Client: A lone tryptophan sits in the site I want to bind on a bacterial YhcG N-terminal domain-containing protein.

The target sequence is: MKALKNNDLYSEIRNVLINSRNETYRAVNTTIIRCYHEIGRIIVEKEQNGNLYAEYGKGVLKELAIKLTEEFGSGFDRSNLSNMRKFYLLYPNFDAVRQNLTWTHYRTVLKIEDKAERDWYLEEASKEGWSSRQLSRQISLLKPEISPAFEMTVLD

My starting minibinder is: NKIAKAKKLLKILLDAIFNVTMQIKQIESSSGGGSAESKKELEALYEILFALIMAFGGAMEKLDKLEDAADNGDDDDDDDDDDDDDDDDDD

In silico complex, binder last:
Amino acid sequence: MKALKNNDLYSEIRNVLINSRNETYRAVNTTIIRCYHEIGRIIVEKEQNGNLYAEYGKGVLKELAIKLTEEFGSGFDRSNLSNMRKFYLLYPNFDAVRQNLTWTHYRTVLKIEDKAERDWYLEEASKEGWSSRQLSRQISLLKPEISPAFEMTVLD
Amino acid sequence: NKIAKAKKLLKILLDAIFNVTMQIKQIESSSGGGSAESKKELEALYEILFALIMAFGGAMEKLDKLEDAADNGDDDDDDDDDDDDDDDDDD
Repeated sequence: MKALKNNDLYSEIRNVLINSRNETYRAVNTTIIRCYHEIGRIIVEKEQNGNLYAEYGKGVLKELAIKLTEEFGSGFDRSNLSNMRKFYLLYPNFDAVRQNLTWTHYRTVLKIEDKAERDWYLEEASKEGWSSRQLSRQISLLKPEISPAFEMTVLD
Repeated sequence: NKIAKAKKLLKILLDAIFNVTMQIKQIESSSGGGSAESKKELEALYEILFALIMAFGGAMEKLDKLEDAADNGDDDDDDDDDDDDDDDDDD
């Protein structure tokens, strides 16, 4: 099928802008994932040095969440900090974000203990374009009957 | 209608991130980043960009929690009490 369409100038420029917006969405998600991994690294390294437990006891993530939420806003609640910590523990040598994945995709696989299984789900989600909800269903039991949905529709 | 509001916020944040990113690229390509005025403008834009990205991440987490609650009010990915689960008193 030819892509010859009503090629008025407006439509061609609009398509460029829409595609650039999709690239921005992917870049933002990549940035967030790398940032959260680095936060997880800092938390884990401070814990392994023993200093955090000596000062804060078991409530270190709760106190950190309160302070970070006050200063940087939502996104730093205790649960998310715990997931960042776990992400680093499970992927200490993380260096590349797979295409089309969000933080929710990575967070969703953290409950899987076997690394080869986790990596398989991440790779399938990336290749098949699974949303994070489709990924969650795959992990639970059944393969969904899928249509590949791009994340663009989620924002509409 | 909390989900719809969260999705609207994400869209607003993404549009703002896109606009700031385009401004940064324009300054970097046209000036080469060499003038003191361009460097100051870029610093301000990068600070705004960082703030928008952090807000976007928080909004994504909020939407995910809202959608999890709507899908299945009890889906076992409950986050309010699992992690540290202790307000570790105060010592």

How do they fit together?

Consultant: The structures and binding outcomes here are computational estimates, and none has been measured. That tryptophan, the target's W103, hydrogen-bonds to the binder's E61 in helix 2. The same helix lays I53, M54 and F56 across a patch formed by the target's Y25, V28, T31, I32 and F76, and offers acidic side chains to its R107 and R133. Binder helix 1 covers the target helix from S20 to V28. Each design is compared with the parent sequence, meaning the best one so far.

Client: What happens with F18Y+E61V, one edit in each helix?

Consultant: Predicted affinity increases, and this becomes the parent sequence. Y18 keeps the phenylalanine's contacts with the target's S20 and T24. V61 gives up the hydrogen bond to W103 and a salt bridge to R107, resting against the target's N80 as the binder shifts. Those polar links appear dispensable, but neither edit can take the credit alone.

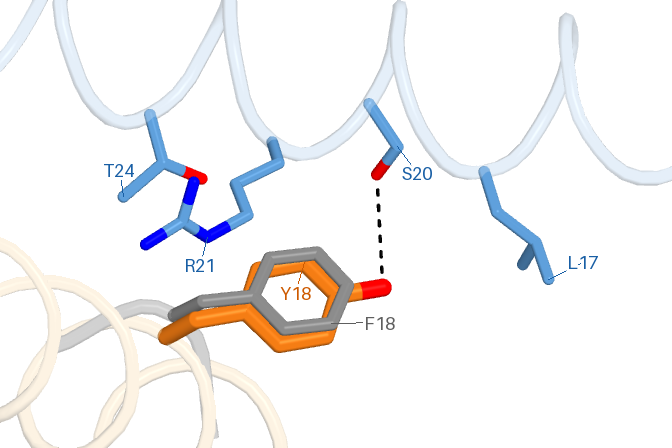
F18Y is shown with the old side chain gray, the new one orange, and the target's L17, S20, R21 and T24 blue. Dashes in these pictures mark polar contacts in a single prediction; the text follows the consensus of the predictions, so the two can differ.

Client: And I53L, in helix 2?

Consultant: It is predicted to bind more weakly. Isoleucine reaches the target's V28, T31 and I32, whereas leucine keeps only V28, and the binder's M54 loses the target's C35. Both side chains are hydrophobic and equal in size, so the position of the branch probably matters.

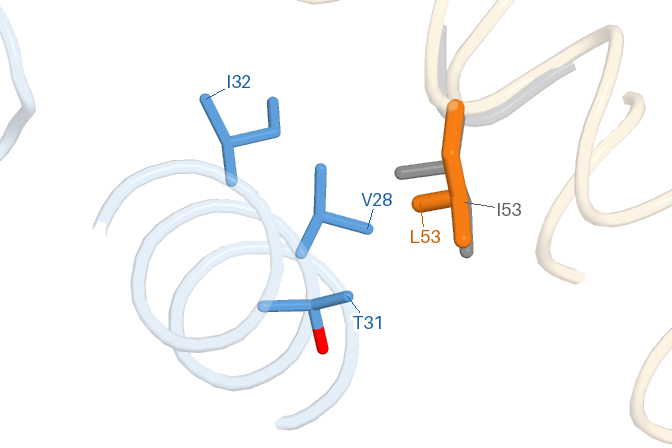
I53L is shown beside the target's V28, T31 and I32.

Client: What does adding a hydroxyl with F50Y do?

Consultant: Predicted affinity is about the same, so the parent sequence stays. F50 lies against the target's F72, while Y50 finds no consistent partner and the binder moves. The contacts do not explain why that loss is tolerated.

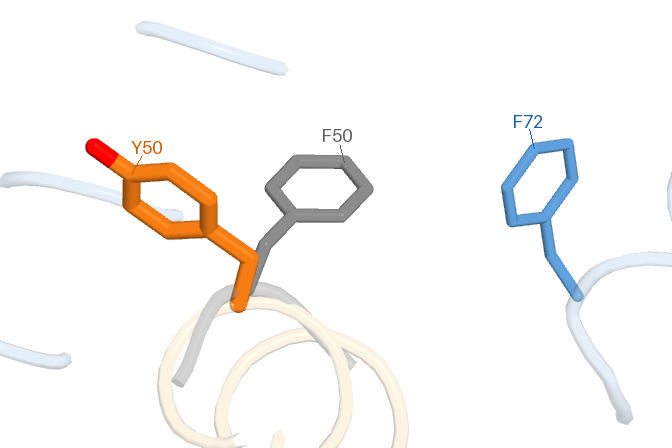
F50Y appears with the target's F72.

Client: How does I53V+F56L fare?

Consultant: Predicted affinity decreases sharply. In the parent sequence, these helix 2 residues together cover the target's Y25, V28, T31 and I32. With both made smaller, the binder cannot be placed reliably. Too little hydrophobic bulk is a plausible cause, though each edit's share is unknown.

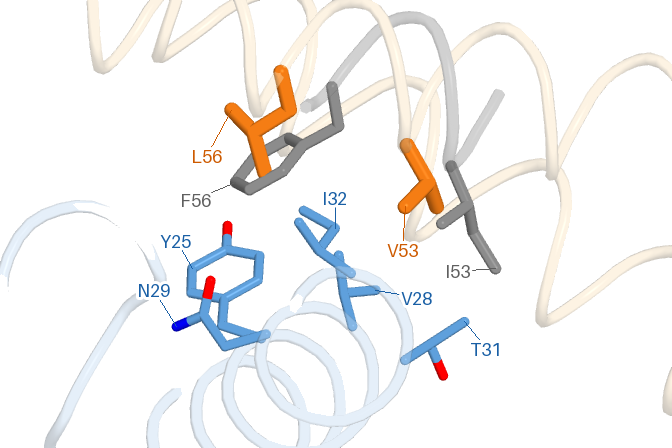
I53V+F56L is shown with the target's Y25, V28, N29, T31 and I32.

Client: What about Y18L+F56Q?

Consultant: This design is predicted to bind much more weakly. Y18 sits against the target's S20 and T24, but L18 only grazes T24. In the shifted complex, Q56 keeps the target's V28 and trades Y25 for I32. Removing two rings and putting an amide on a nonpolar surface could both hurt.

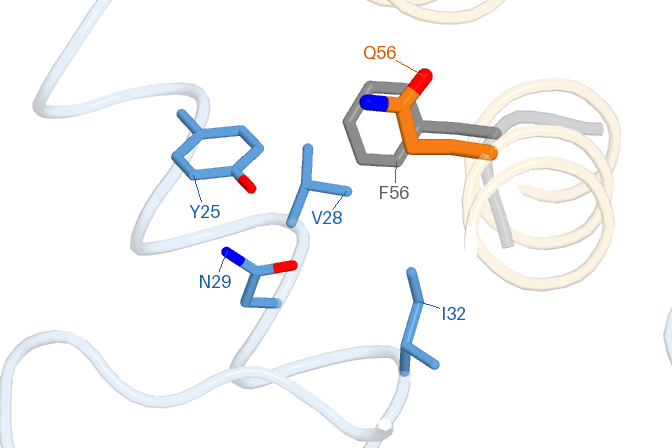
F56Q is drawn among the target's Y25, V28, N29 and I32.

Client: Suppose helix 1 takes L14K?

Consultant: Predicted affinity decreases. Leucine touches the target's T24 and Y25, while lysine retains only Y25, although the binder's T21 picks up T24. A positive charge may be a poor match for a spot so near the target's R21.

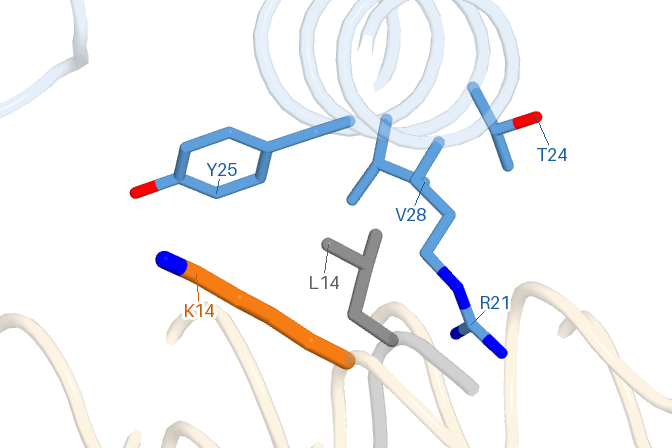
L14K appears alongside the target's R21, T24, Y25 and V28.

Client: And two alanines in helix 2, G58A+E67A?

Consultant: Weaker binding is predicted. Like the glycine, A58 only brushes the target's Y36, S74 and G75, while A67 loses most of the glutamate's contact with the target's R133. The binder shifts, and its D64 gains a hydrogen bond to the target's T104. The loss at R133 may contribute, but the two edits cannot be separated here.

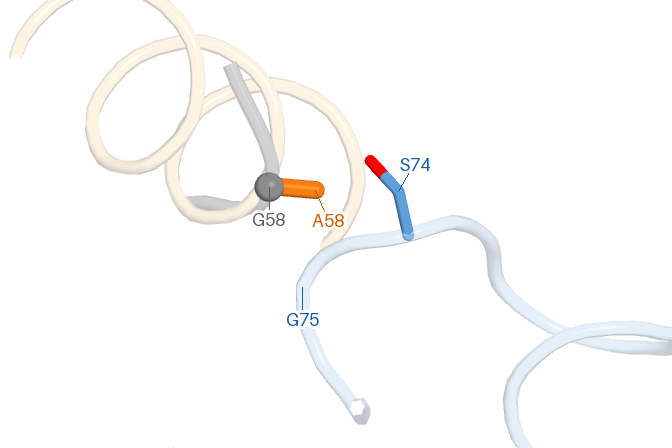
G58A is shown near the target's S74 and G75.

Client: What comes of I17M, in helix 1?

Consultant: It lowers predicted affinity. Both side chains meet the target's V28, so the contacts offer no clear explanation. The binder does move, and flexible methionine may seat it less well than branched isoleucine.

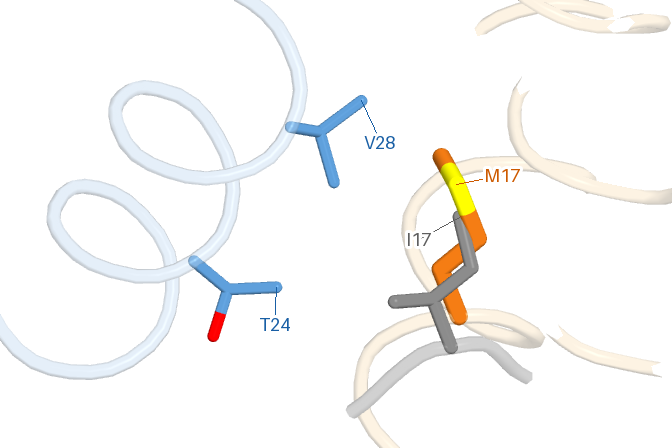
I17M is drawn with the target's T24 and V28.

Client: How about D64Q, in helix 2?

Consultant: The design is predicted to bind more tightly and becomes the parent sequence. Aspartate touches the target's T104 and forms a salt bridge with R107. Glutamine stays against T104 and hydrogen-bonds to its backbone, as well as to R107 and T108. As the binder resettles, its M60 reaches T104 and its V61 reaches R107, though its K65 also nears that like-charged arginine. The longer amide, able to donate and accept hydrogen bonds, seems to suit this polar patch.

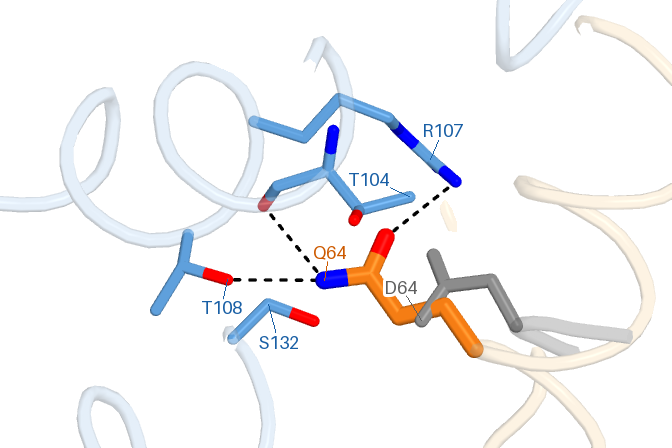
D64Q is shown with the target's T104, R107, T108 and S132.

Client: Does D89L, in the acidic tail, change anything?

Consultant: Predicted affinity is essentially unchanged, and the edit is not kept. Aspartate has no lasting partner, while leucine lies against the target's E47. A contact from a presumably flexible tail may be worth little.

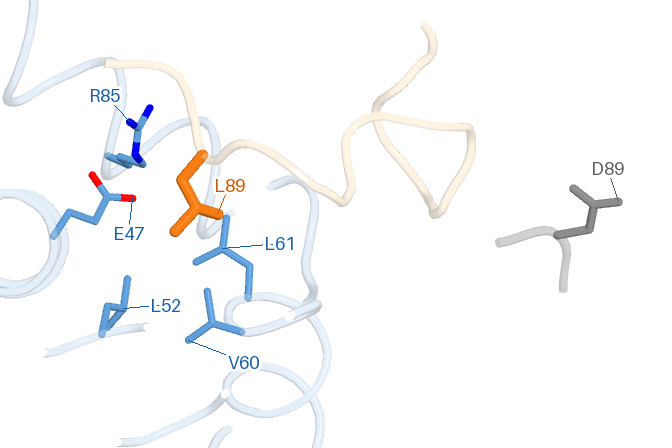
D89L is shown near the target's E47, L52, V60, L61 and R85, with the old binder overlaid on the new pose.

Client: What is the result of M60K+V61W?

Consultant: Predicted affinity goes down. M60 rests on the target's T102 and T104, whereas K60 only skims Y25 and T104. W61 keeps the valine's contacts with the target's N80 and R107, adding G75, S79 and a hydrogen bond to D77. However, the binder shifts and its Q64 loses its hydrogen bonds to the target, which may outweigh whatever the large ring adds.

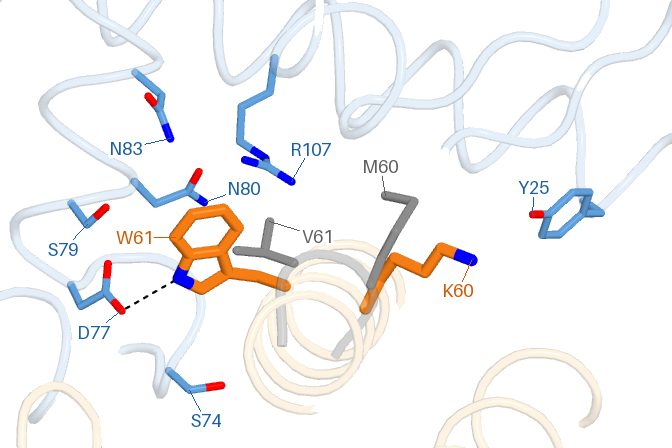
M60K+V61W appears with target residues including Y25, D77, S79, N80 and R107.

Client: And D85E, in the tail?

Consultant: It is predicted to bind about as tightly as the parent sequence, which stays. Aspartate has a glancing contact with the target's R78, and glutamate has no regular partner, so there seems little to lose.

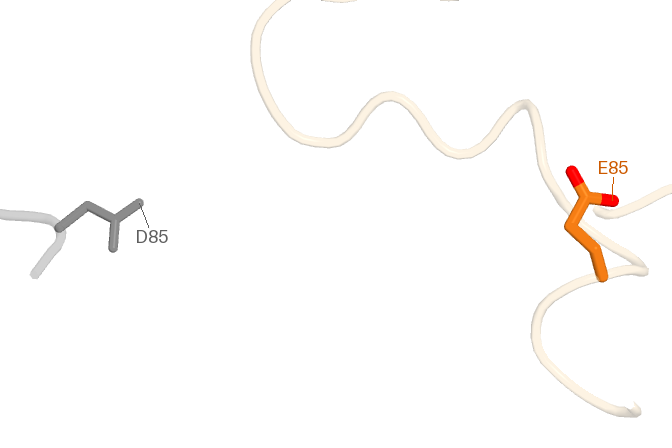
D85E is shown with the old binder overlaid on the new pose and no target residue close enough to draw.

Client: What does E67T do?

Consultant: Predicted affinity decreases. Both residues touch the target's R133, so a lost contact is not the explanation. Threonine is shorter and neutral, and probably complements the positive arginine less well than glutamate.

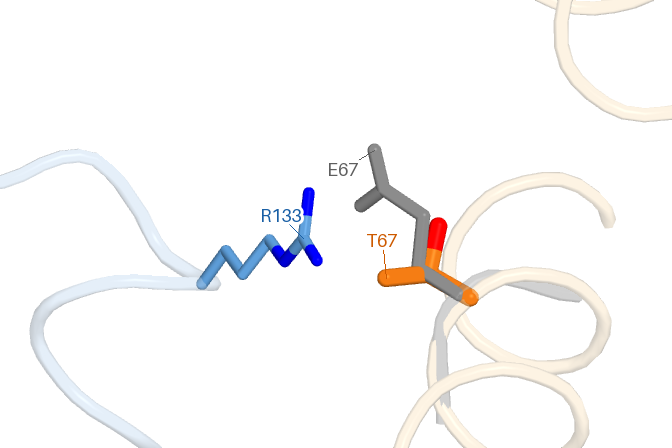
E67T is drawn beside the target's R133.

Client: How does Q64Y compare?

Consultant: It is expected to bind more weakly. Tyrosine lies against the target's T104 and R107 but makes none of glutamine's hydrogen bonds, and the binder's V61 loses R107. This suggests that filling the space is not enough without well-placed polar groups.

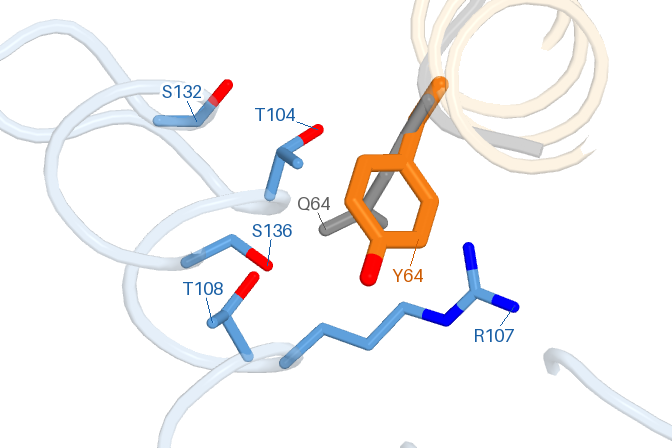
Q64Y appears among the target's T104, R107, T108, S132 and S136.

Client: What about G58S+E67Q?

Consultant: The prediction is for weaker binding. Where glycine hardly reaches the target, serine hydrogen-bonds to its S74 and the backbone of G75. Q67 still touches the target's R133 but carries no charge, and the binder's M60 loses the target's T104. Losing the acid would fit the E67T result, although serine could also carry a cost.

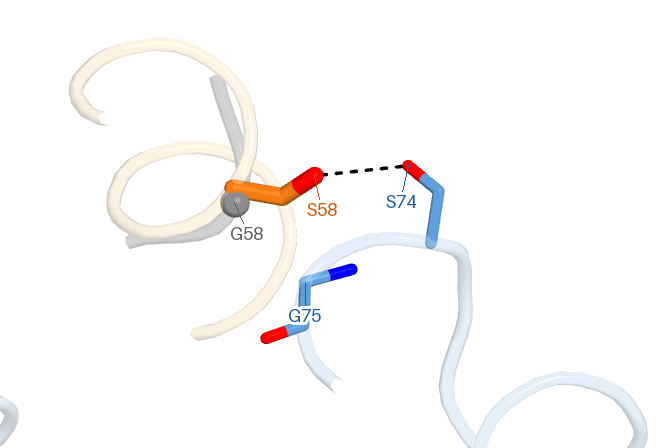
G58S is shown next to the target's S74 and G75.

Client: And F50K+E67A?

Consultant: Predicted affinity falls steeply. The parent sequence sets F50 against the target's F72 and E67 against its R133, but this design has no trustworthy modelled arrangement to compare. Other designs lacking E67 suffer less, hinting that a charge at position 50 adds to the damage.

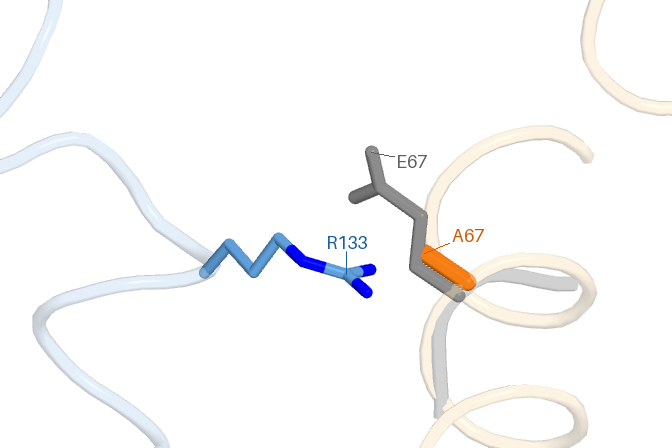
E67A appears with the target's R133.

Client: What happens with G57Y, in helix 2?

Consultant: Far weaker binding is predicted. The glycine sits just within reach of the target's I32 and Y36, and with tyrosine the binder's placement becomes uncertain. The helix probably passes too close to the target here to fit a ring.

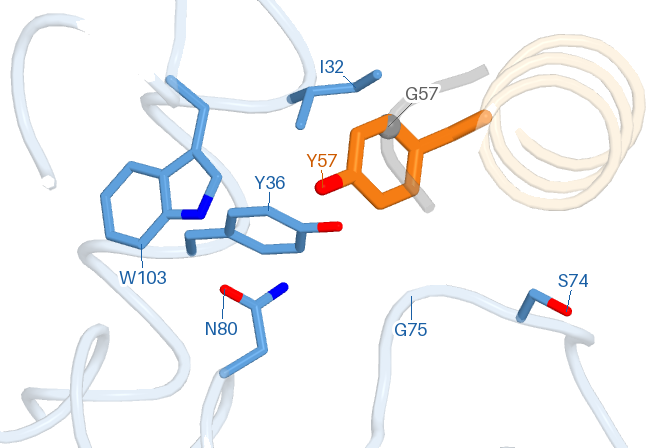
G57Y is drawn with the target's I32, Y36, S74, G75, N80 and W103.

Client: And L14F, in helix 1?

Consultant: Predicted affinity increases, and the edit is kept. In the current parent sequence, leucine contacts the target's R21 and Y25. Phenylalanine holds both and adds T24. A broad nonpolar ring plausibly covers this helix face better, consistent with the decline predicted for lysine.

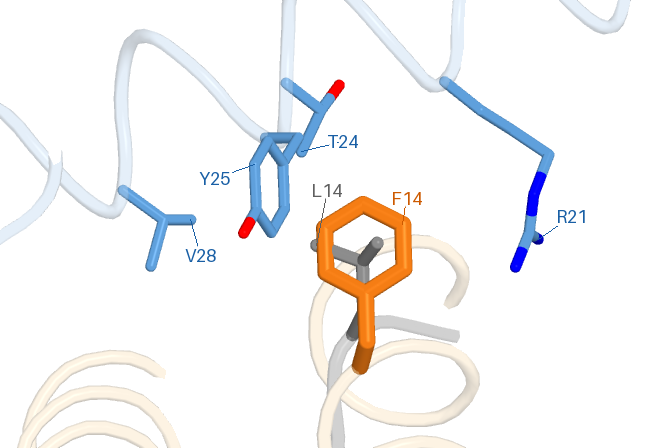
L14F is shown against the target's R21, T24, Y25 and V28.

Client: Which design comes out best overall?

Consultant: The one carrying L14F+F18Y+E61V+D64Q. It is predicted to bind far more tightly than the start, and its interface is modelled with confidence.

Its sequence is: NKIAKAKKLLKILFDAIYNVTMQIKQIESSSGGGSAESKKELEALYEILFALIMAFGGAMVKLQKLEDAADNGDDDDDDDDDDDDDDDDDD

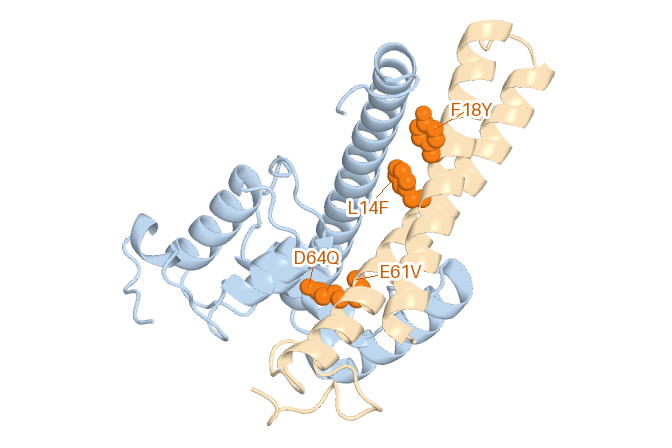
The whole final complex shows the target in pale blue, the binder in pale orange, and side chains that differ from the start as orange spheres.

Client: So what does this target want from a binder?

Consultant: The predictions favor well-fitted, largely hydrophobic cover along the target helix from S20 to C35. Binder helix 1 supplies aromatic F14, branched I17 and Y18, which hydrogen-bonds to the target's S20 in the final model. Helix 2 supplies branched I53 and aromatic F56, with M54 and F50 extending the cover to the target's F76 and F72. Tyrosine is tolerated at position 50.

Further along helix 2, they favor glycine at 57, and M60 with compact V61 over the lysine and tryptophan pair. Position 64 does best with glutamine, hydrogen-bonding to the target's T104, R107 and T108, and position 67 with glutamate, facing its R133. The binder's D15, K65, D71 and D86 also form modelled salt bridges, though no edit tests them.

The predictions argue against lysine at 14, methionine at 17, reshaping I53, shrinking 53 and 56 together, a ring at 57 or 64, and removing the acid at 67. The tail edits make little difference, and new contacts are best weighed against the ones they displace.